The binder covers a largely helical surface of a Burkholderiaceae lysozyme, together with an adjoining loop near the enzyme's N-terminus. The structures and effects on binding described here are a model's predictions, not measurements.

Target sequence: MAVNNLIASQSCVDRIKATEELRLVGYLCPAGVPTDGWGHTGPEVRVGRQITLATAQANFDGDLYRKAEQPILNSVKVPLNQNQFDALVSLVFNIGAGNFASSTLLQKLNNRDYAGAAGQFLVWNKVRDPHTKQLVVSNGLSARRAAEKATFETAVA

Starting binder: DIAEALSKLSEDLKASFKKAVKKFSKAKKKGKDILPPARRFFFLAADKNKDDAEVIKEIYEELLKQ

This is the structural model for those sequences.
């Protein structure tokens, strides 16, 4: 049974949406994948097809649940407050459930090392340089990870 | 259109979903932000009732269109 019974707050959702451009007409992402809405992919997505805002919203909510909320609720075995949950949702939505499942962050968190887990947000700040194929630090990801860490460390009022 | 989507649900889910849709629709008309509780209700239900998952998502989409 899951220890936590939490859902991402609207402020968390708004911040994630701010990092994803809304596209109501399907397009090919740089990796060649049909995409619409807020970064949504799936077998039903068609390049050039217009979707409604309601469809984009429902797809985002499903993606948020499946890609972030559910993995966190299933794998975190220690109590979280709302700010900690929101920070994890933002991180996991970005890095993926697979990376989270094998992360040092999750290991530390499940050992009740909340401070150590907070520090582990900062390590997820690299992108692959398309020319050198090397992982390099992204200033944008570094800033995002720092903000997520700060959210994780913010006391609930 | 939401009534049509509701009619596609398994019978044992219809009563609870009709009640939930009525509650969320009323709150939405009053200007409340229904998305946190509605996301939880609909996507948790879809996970627990996989045979109805596509219909449950359709109902959610219809609710958002209102």
């Amino acid at each position: 049974m899951a220890v936590n019974n939490l859902i991402a707050s609207q402020s968390c959702v708004d911040r994630i949406k701010a990092t994803e451009e809304l596209r109501l007409v399907g397009y090919l992402c740089p990796a060649g994948v049909p995409t619409d809405g807020w970064g949504h992919t799936g077998p039903e997505v068609r390049v050039g097809r217009q979707i409604t805002l309601a469809t984009a919203q429902a797809n985002f909510d499903g993606d948020l649940y499946r890609k972030a909320e559910q993995p966190i609720l299933n794998s975190v075995k220690v109590p979280l407050n709302q700010n900690q949950f929101d920070a994890l949702v933002s991180l996991v939505f970005n890095i993926g459930a697979g990376n989270f499942a094998s992360s040092t962050l999750l290991q530390k968190l499940n050992n009740r090392d909340y401070a150590g887990a907070a520090g582990q947000f900062l390590v997820w700040n690299k992108v692959r340089d398309p020319h050198t194929k090397q992982l390099v630090v992204s200033n944008g990801l570094s800033a995002r990870r720092a903000a997520e860490k700060a959210t994780f460390e913010t006391a609930v009022a | 259109d939401i009534a049509e989507a509701l009619s596609k649900l398994s019978e044992d889910l219809k009563a609870s979903f009709k009640k939930a849709v009525k509650k969320f629709s009323k709150a939405k008309k009053k200007g409340k932000d229904i998305l946190p509780p509605a996301r939880r209700f609909f996507f948790l239900a879809a996970d627990k009732n996989k045979d109805d998952a596509e219909v449950i998502k359709e109902i959610y989409e219809e609710l958002l269109k209102q």

Initially, binder helix 3 reaches the target's loop at Asn5 to Ala8 and the helical stretch from Asp61 to Gln70, while helix 4 lies against target Ala54 to Asp61. Every mutation is in the binder and is made on the current lead, the best design so far.

## Design 1

Leu44→Glu, Asp47→Asn and Lys65→Ala come first. Leu44 grazes target Tyr65, Asp47 packs against that ring and hydrogen-bonds to target Gln70, and Lys65 rests on target Ala54. Predicted binding goes up sharply, making this the current lead. Asn47 and Ala65 make only glancing contact, but Glu44 settles against target Tyr65. Binder Arg40 also gains that ring and a salt bridge to target Glu69, which may explain the improvement.

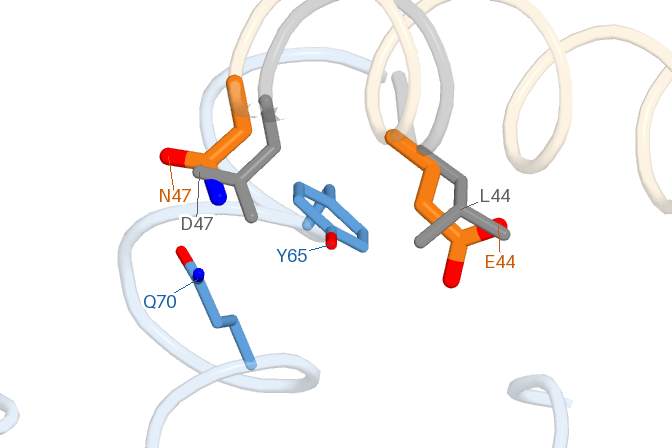
Asp47→Asn and Leu44→Glu beside target Tyr65 and Gln70, with old side chains gray, new ones orange and target residues blue. The close-ups each come from a single predicted structure, whose polar contacts are dashed; the text goes by what most predictions agree on, which may be fewer bonds.

## Design 2

Leu13→Ile alters a loop residue with no steady target contact, and Glu61→Ile one that packs against target Ala58. Modelled affinity comes out ahead, and both are kept. Ile13 stays uninvolved, while Ile61 spreads across target Ala54, Thr55 and Ala58. These small, methyl-bearing residues plausibly prefer a hydrocarbon to a carboxylate, enough to offset binder Arg39 losing its salt bridge to target Glu69.

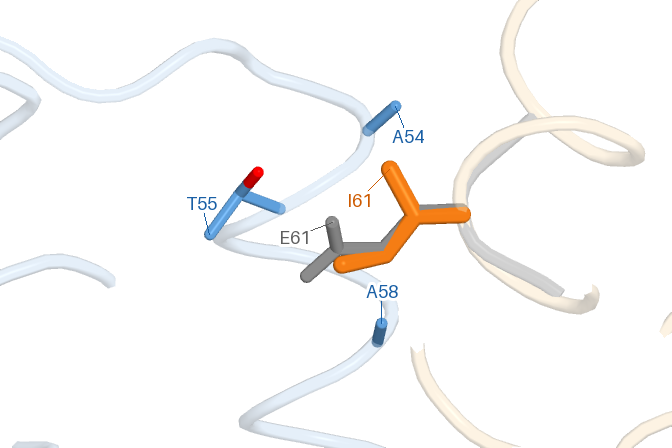
Glu61→Ile beside target Ala54, Thr55 and Ala58.

## Design 3

Here we examine Phe43→Thr, Asn47→Thr and Tyr60→Phe. Phe43 covers target Ala58, Asp61, Gly62 and Tyr65; Asn47 skims Tyr65 and Gln70; Tyr60 packs against Ala58 and Asp61, hydrogen-bonding to the latter. Computed binding is greatly diminished, and no reliable complex emerges. Losing both the Phe43 ring and the Tyr60 hydroxyl probably undermines the interface's center.

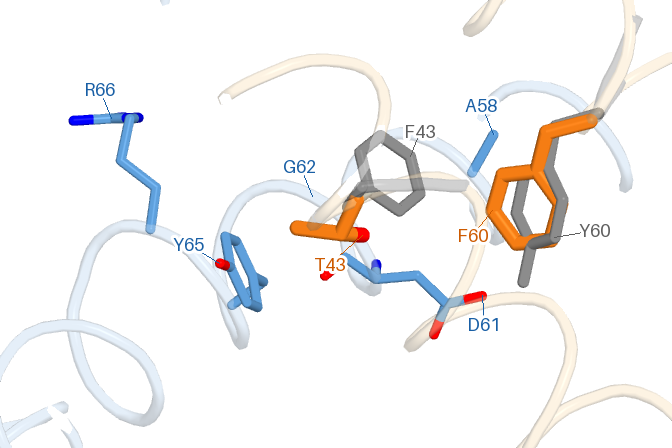
Phe43→Thr and Tyr60→Phe, overlaid on the earlier pose, near target Ala58, Asp61, Gly62 and Tyr65.

## Design 4

Arg39→Met comes with Ala65→Val. Arg39 hydrogen-bonds to the target's Ala8 backbone and packs against its Asp61 and Leu64; Ala65 brushes target Ala54. The pair is predicted to make a far looser binder. Met39 retains only Asp61, Val65 adds nothing, and binder Leu64 loses target Ala58. The likely cost is a positive charge and backbone hydrogen bond that nothing replaces.

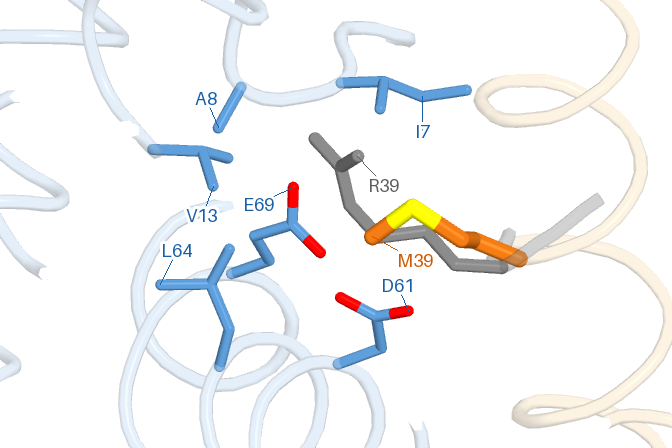
Arg39→Met near target Ala8, Asp61, Leu64 and Glu69.

## Design 5

Asp33→Arg and Pro36→Ser change residues that graze target Gln10 and Ile7, respectively. Predicted binding goes down. Both new residues pack more closely against those partners, and binder Arg39 regains target Glu69, but binder Arg40 loses target Tyr65. These mixed changes don't clearly explain the decline.

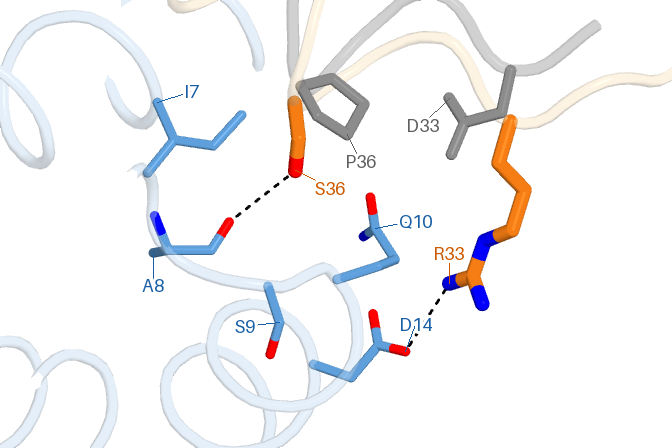
Pro36→Ser and Asp33→Arg near target Ile7 and Gln10.

## Design 6

Next are Arg40→Leu and Tyr60→Asn. Arg40 hydrogen-bonds to the target's Leu6 backbone, packs against Ile7 and Tyr65, and pairs with Glu69; Tyr60 holds target Ala58 and Asp61. Modelled affinity falls far behind the current lead, with no dependable placement. Leucine cannot make arginine's polar bonds and asparagine lacks tyrosine's reach, so both helices probably lose an anchor.

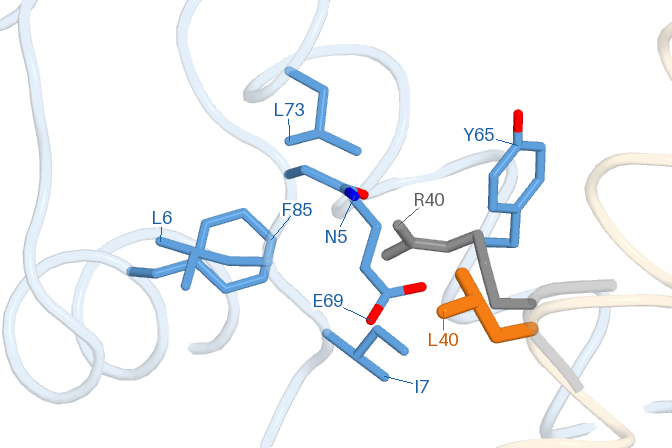
Arg40→Leu, overlaid on the earlier pose, near target Leu6, Ile7, Tyr65 and Glu69.

## Design 7

Consider Pro36→Trp, Arg39→Tyr and Glu44→Leu. Pro36 skims target Ile7, Arg39 engages target Ala8, Asp61 and Leu64, and Glu44 lies against target Tyr65. Computed binding is much weakened, and the binder's position becomes uncertain. The bulky rings may crowd the target while leaving its acidic residues short of a positive partner.

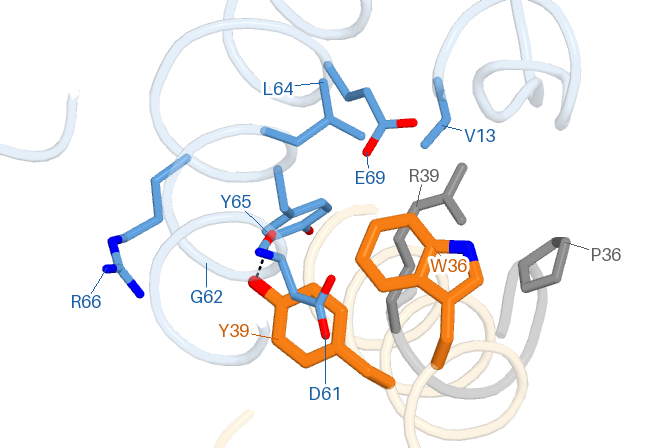
Arg39→Tyr and Pro36→Trp near target Val13, Asp61, Leu64 and Glu69.

## Design 8

Leu35→Glu replaces a residue resting on target Gln57, and Ile61→Ala the one covering target Ala54, Thr55 and Ala58. The predicted result is a much looser binder. Glu35 hydrogen-bonds to Gln57 but sits near the like-charged target Asp61. Ala61 scarcely reaches its patch, and binder Leu64 loses Ala58. Repulsion and lost packing presumably outweigh the new contacts of binder Arg39 with target Glu69 and binder Lys57 with Ala58.

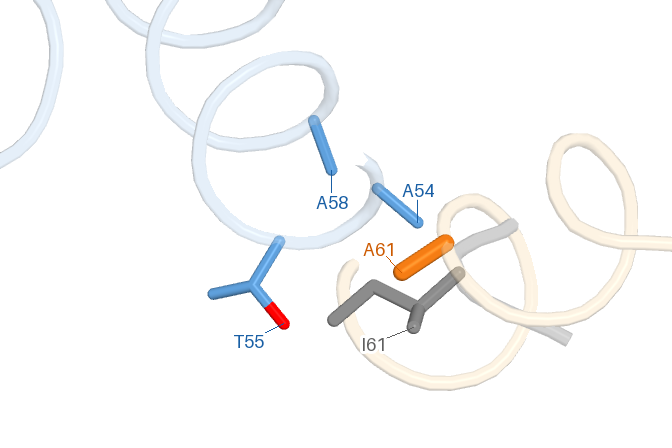
Ile61→Ala beside target Ala54, Thr55 and Ala58.

## Design 9

Arg39→Tyr, Glu44→Tyr and Ile61→Tyr replace the partners of target Ala8, Asp61 and Leu64, of Tyr65, and of the Ala54 patch, respectively. Predicted binding drops steeply, leaving no convincing complex. The arginine's charge is again unreplaced, and the rings may be too large to seat together.

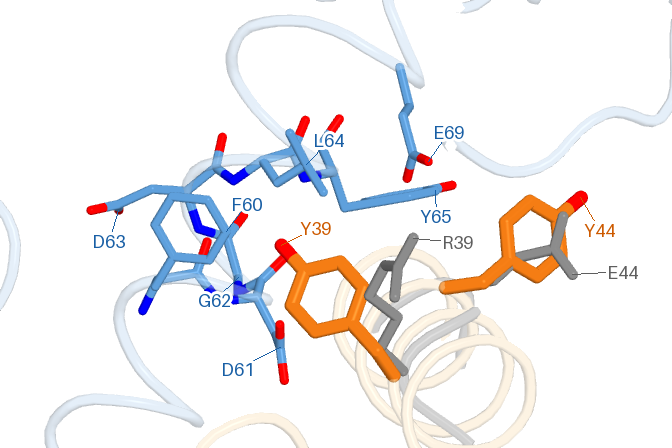
Arg39→Tyr and Glu44→Tyr, overlaid on the earlier pose, near target Asp61, Leu64, Tyr65 and Glu69.

## Design 10

This design combines Pro36→Trp, Ile61→Met and Leu64→Ser. Pro36 brushes target Ile7, Ile61 covers the Ala54 patch, and binder Leu64 packs against target Gln57 and Ala58. Modelled affinity comes out far behind, without a trustworthy pose. Flexible methionine and small, polar serine may weaken helix 4's packing, though the tryptophan could equally be responsible.

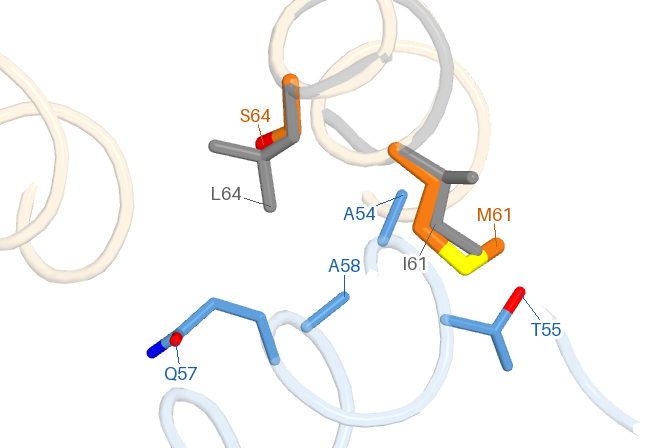
Ile61→Met and Leu64→Ser, overlaid on the earlier pose, near target Ala54, Thr55, Gln57 and Ala58.

## Design 11

Now take Pro36→Arg with Arg39→Ala. Pro36 only grazes target Ile7, whereas Arg39 bonds to the target's Ala8 backbone and lies against its Asp61 and Leu64. Computed binding is enhanced, and this becomes the current lead. Arg36 takes over the Ala8 hydrogen bond, packs against target Ile7, Ser9, Gln10 and Val13, and forms salt bridges with Asp61 and Glu69. Ala39 still touches Asp61. The arginine has effectively moved one helical turn, apparently to a better approach, with alanine perhaps making room.

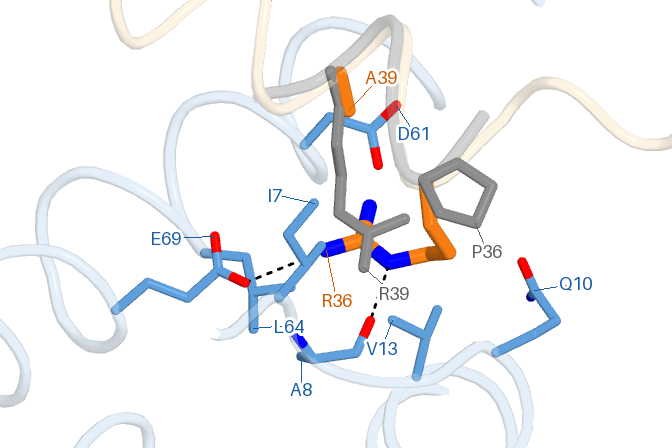
Pro36→Arg and Arg39→Ala near target Ile7, Ala8, Gln10, Val13, Asp61 and Glu69.

## Design 12

Tyr60→Phe and Ile61→Tyr alter neighbors, one holding target Ala58 and Asp61, the other covering target Ala54, Thr55 and Ala58. Together they are expected to loosen binding greatly, and no reliable pose is found. Phenylalanine cannot hydrogen-bond to Asp61, and tyrosine may be oversized for isoleucine's place; either could account for this.

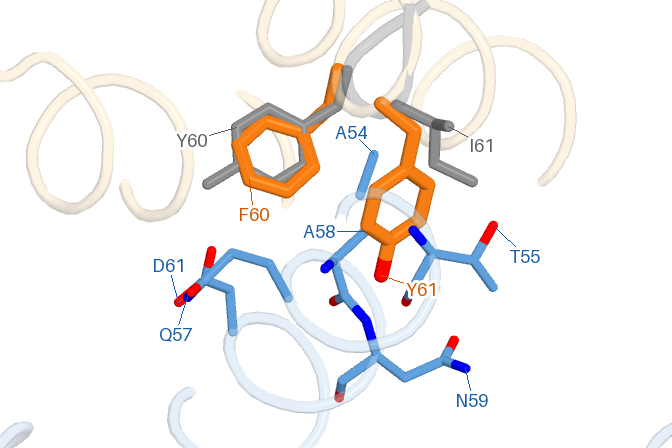
Ile61→Tyr and Tyr60→Phe, overlaid on the earlier pose, near target Ala54, Thr55, Ala58 and Asp61.

## Design 13

Leu35→Val, Arg36→Gln and Glu44→Val change the residues on target Gln57, between the target's loop and acidic pair, and on target Tyr65. Predicted binding goes down heavily, with the docking left unresolved. Neutral glutamine cannot form the salt bridges, and the valines are shorter and less suited to a helix, so several losses may add up.

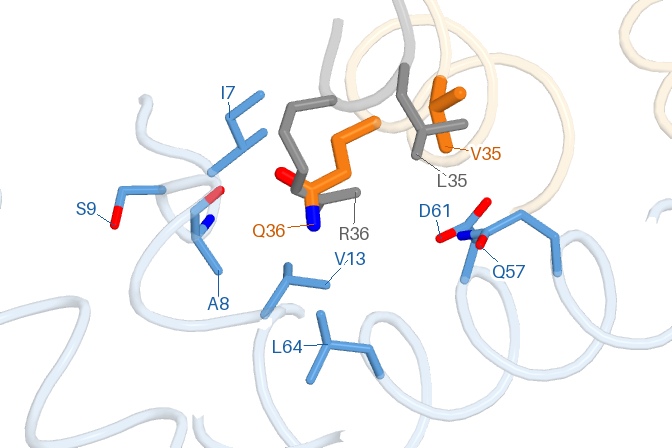
Arg36→Gln and Leu35→Val near target Ala8, Val13, Gln57 and Asp61.

## Design 14

Phe43→Tyr and Tyr60→Val modify the rings that share target Ala58 and Asp61. Modelled affinity trails the current lead by a wide margin. Tyr43 still packs against target Asp61, Gly62 and Tyr65 and hydrogen-bonds to the Ala58 backbone, but Val60 keeps only Ala58. Binder Leu35 loses target Gln57 and binder Arg36 loses target Ser9, while the binder's Lys57 and Glu44 pair up. Losing Tyr60's hold on Asp61 is a plausible cause, though not an isolated one.

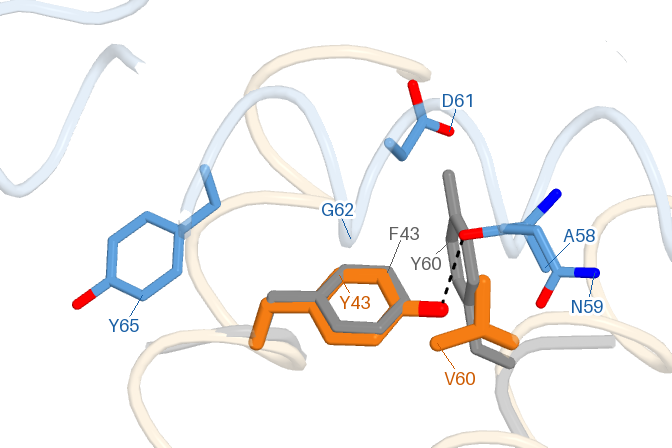
Phe43→Tyr and Tyr60→Val near target Ala58, Asp61, Gly62 and Tyr65.

## Design 15

Here the mutations are Ala39→Ser, Phe43→Asp and Leu64→Asn. Ala39 touches target Asp61, Phe43 spans target Ala58 to Tyr65, and binder Leu64 meets target Gln57 and Ala58. Computed binding is severely reduced, and no credible complex forms. Polar groups replace nonpolar packing throughout, and Asp43 would probably repel target Asp61.

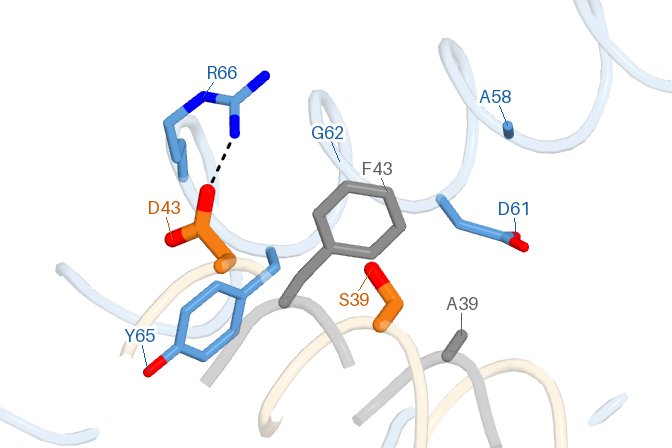
Phe43→Asp and Ala39→Ser near target Ala58, Asp61, Gly62 and Tyr65.

## Design 16

Arg36→Leu accompanies Glu44→Gln. Arg36 links the target's loop to its Asp61 and Glu69, and Glu44 rests on target Tyr65. The prediction is a far looser binder. Gln44 preserves its packing, but Leu36 keeps only target Ser9 and Gln10. The vanished salt bridges and Ala8 hydrogen bond are the likeliest explanation.

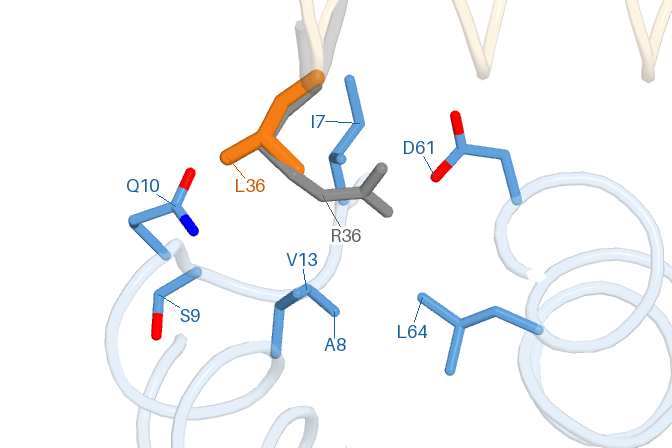
Arg36→Leu near target Ala8, Ser9, Gln10 and Asp61.

## The resulting binder

Design 11 is the best overall, with a confidently modelled interface and far stronger predicted binding than the start. It carries Leu13→Ile, Pro36→Arg, Arg39→Ala, Leu44→Glu, Asp47→Asn, Glu61→Ile and Lys65→Ala.

Final binder: DIAEALSKLSEDIKASFKKAVKKFSKAKKKGKDILRPAARFFFEAANKNKDDAEVIKEIYIELLAQ

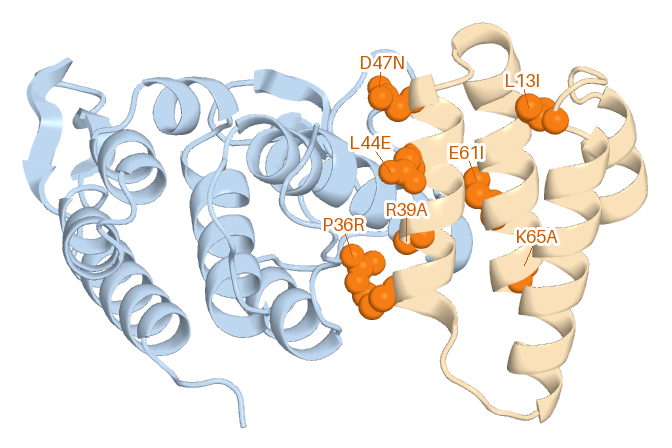
The final complex, with the target pale blue, the binder pale orange and side chains that differ from the start as orange spheres.

Since mutations always came in groups, individual preferences are inferred. The predictions favor arginines at binder positions 36 and 40, bonding to the target's loop backbone and meeting its acidic residues, with a small alanine at 39 once Arg36 is present. They favor phenylalanine at 43 over target Gly62 and Tyr65, glutamate at 44 against Tyr65, and tyrosine at 60 hydrogen-bonded to target Asp61. Medium-sized aliphatic residues at binder positions 35, 61 and 64 suit the target's Ala54 to Ala58 stretch, with binder Lys57 bonding to target Asn59 nearby.

The predictions argue against removing either arginine without a replacement, adding acidic groups near target Asp61, losing the Tyr60 hydroxyl, placing bulky rings at binder positions 36, 39 or 61, and making the nonpolar packing residues smaller or more polar.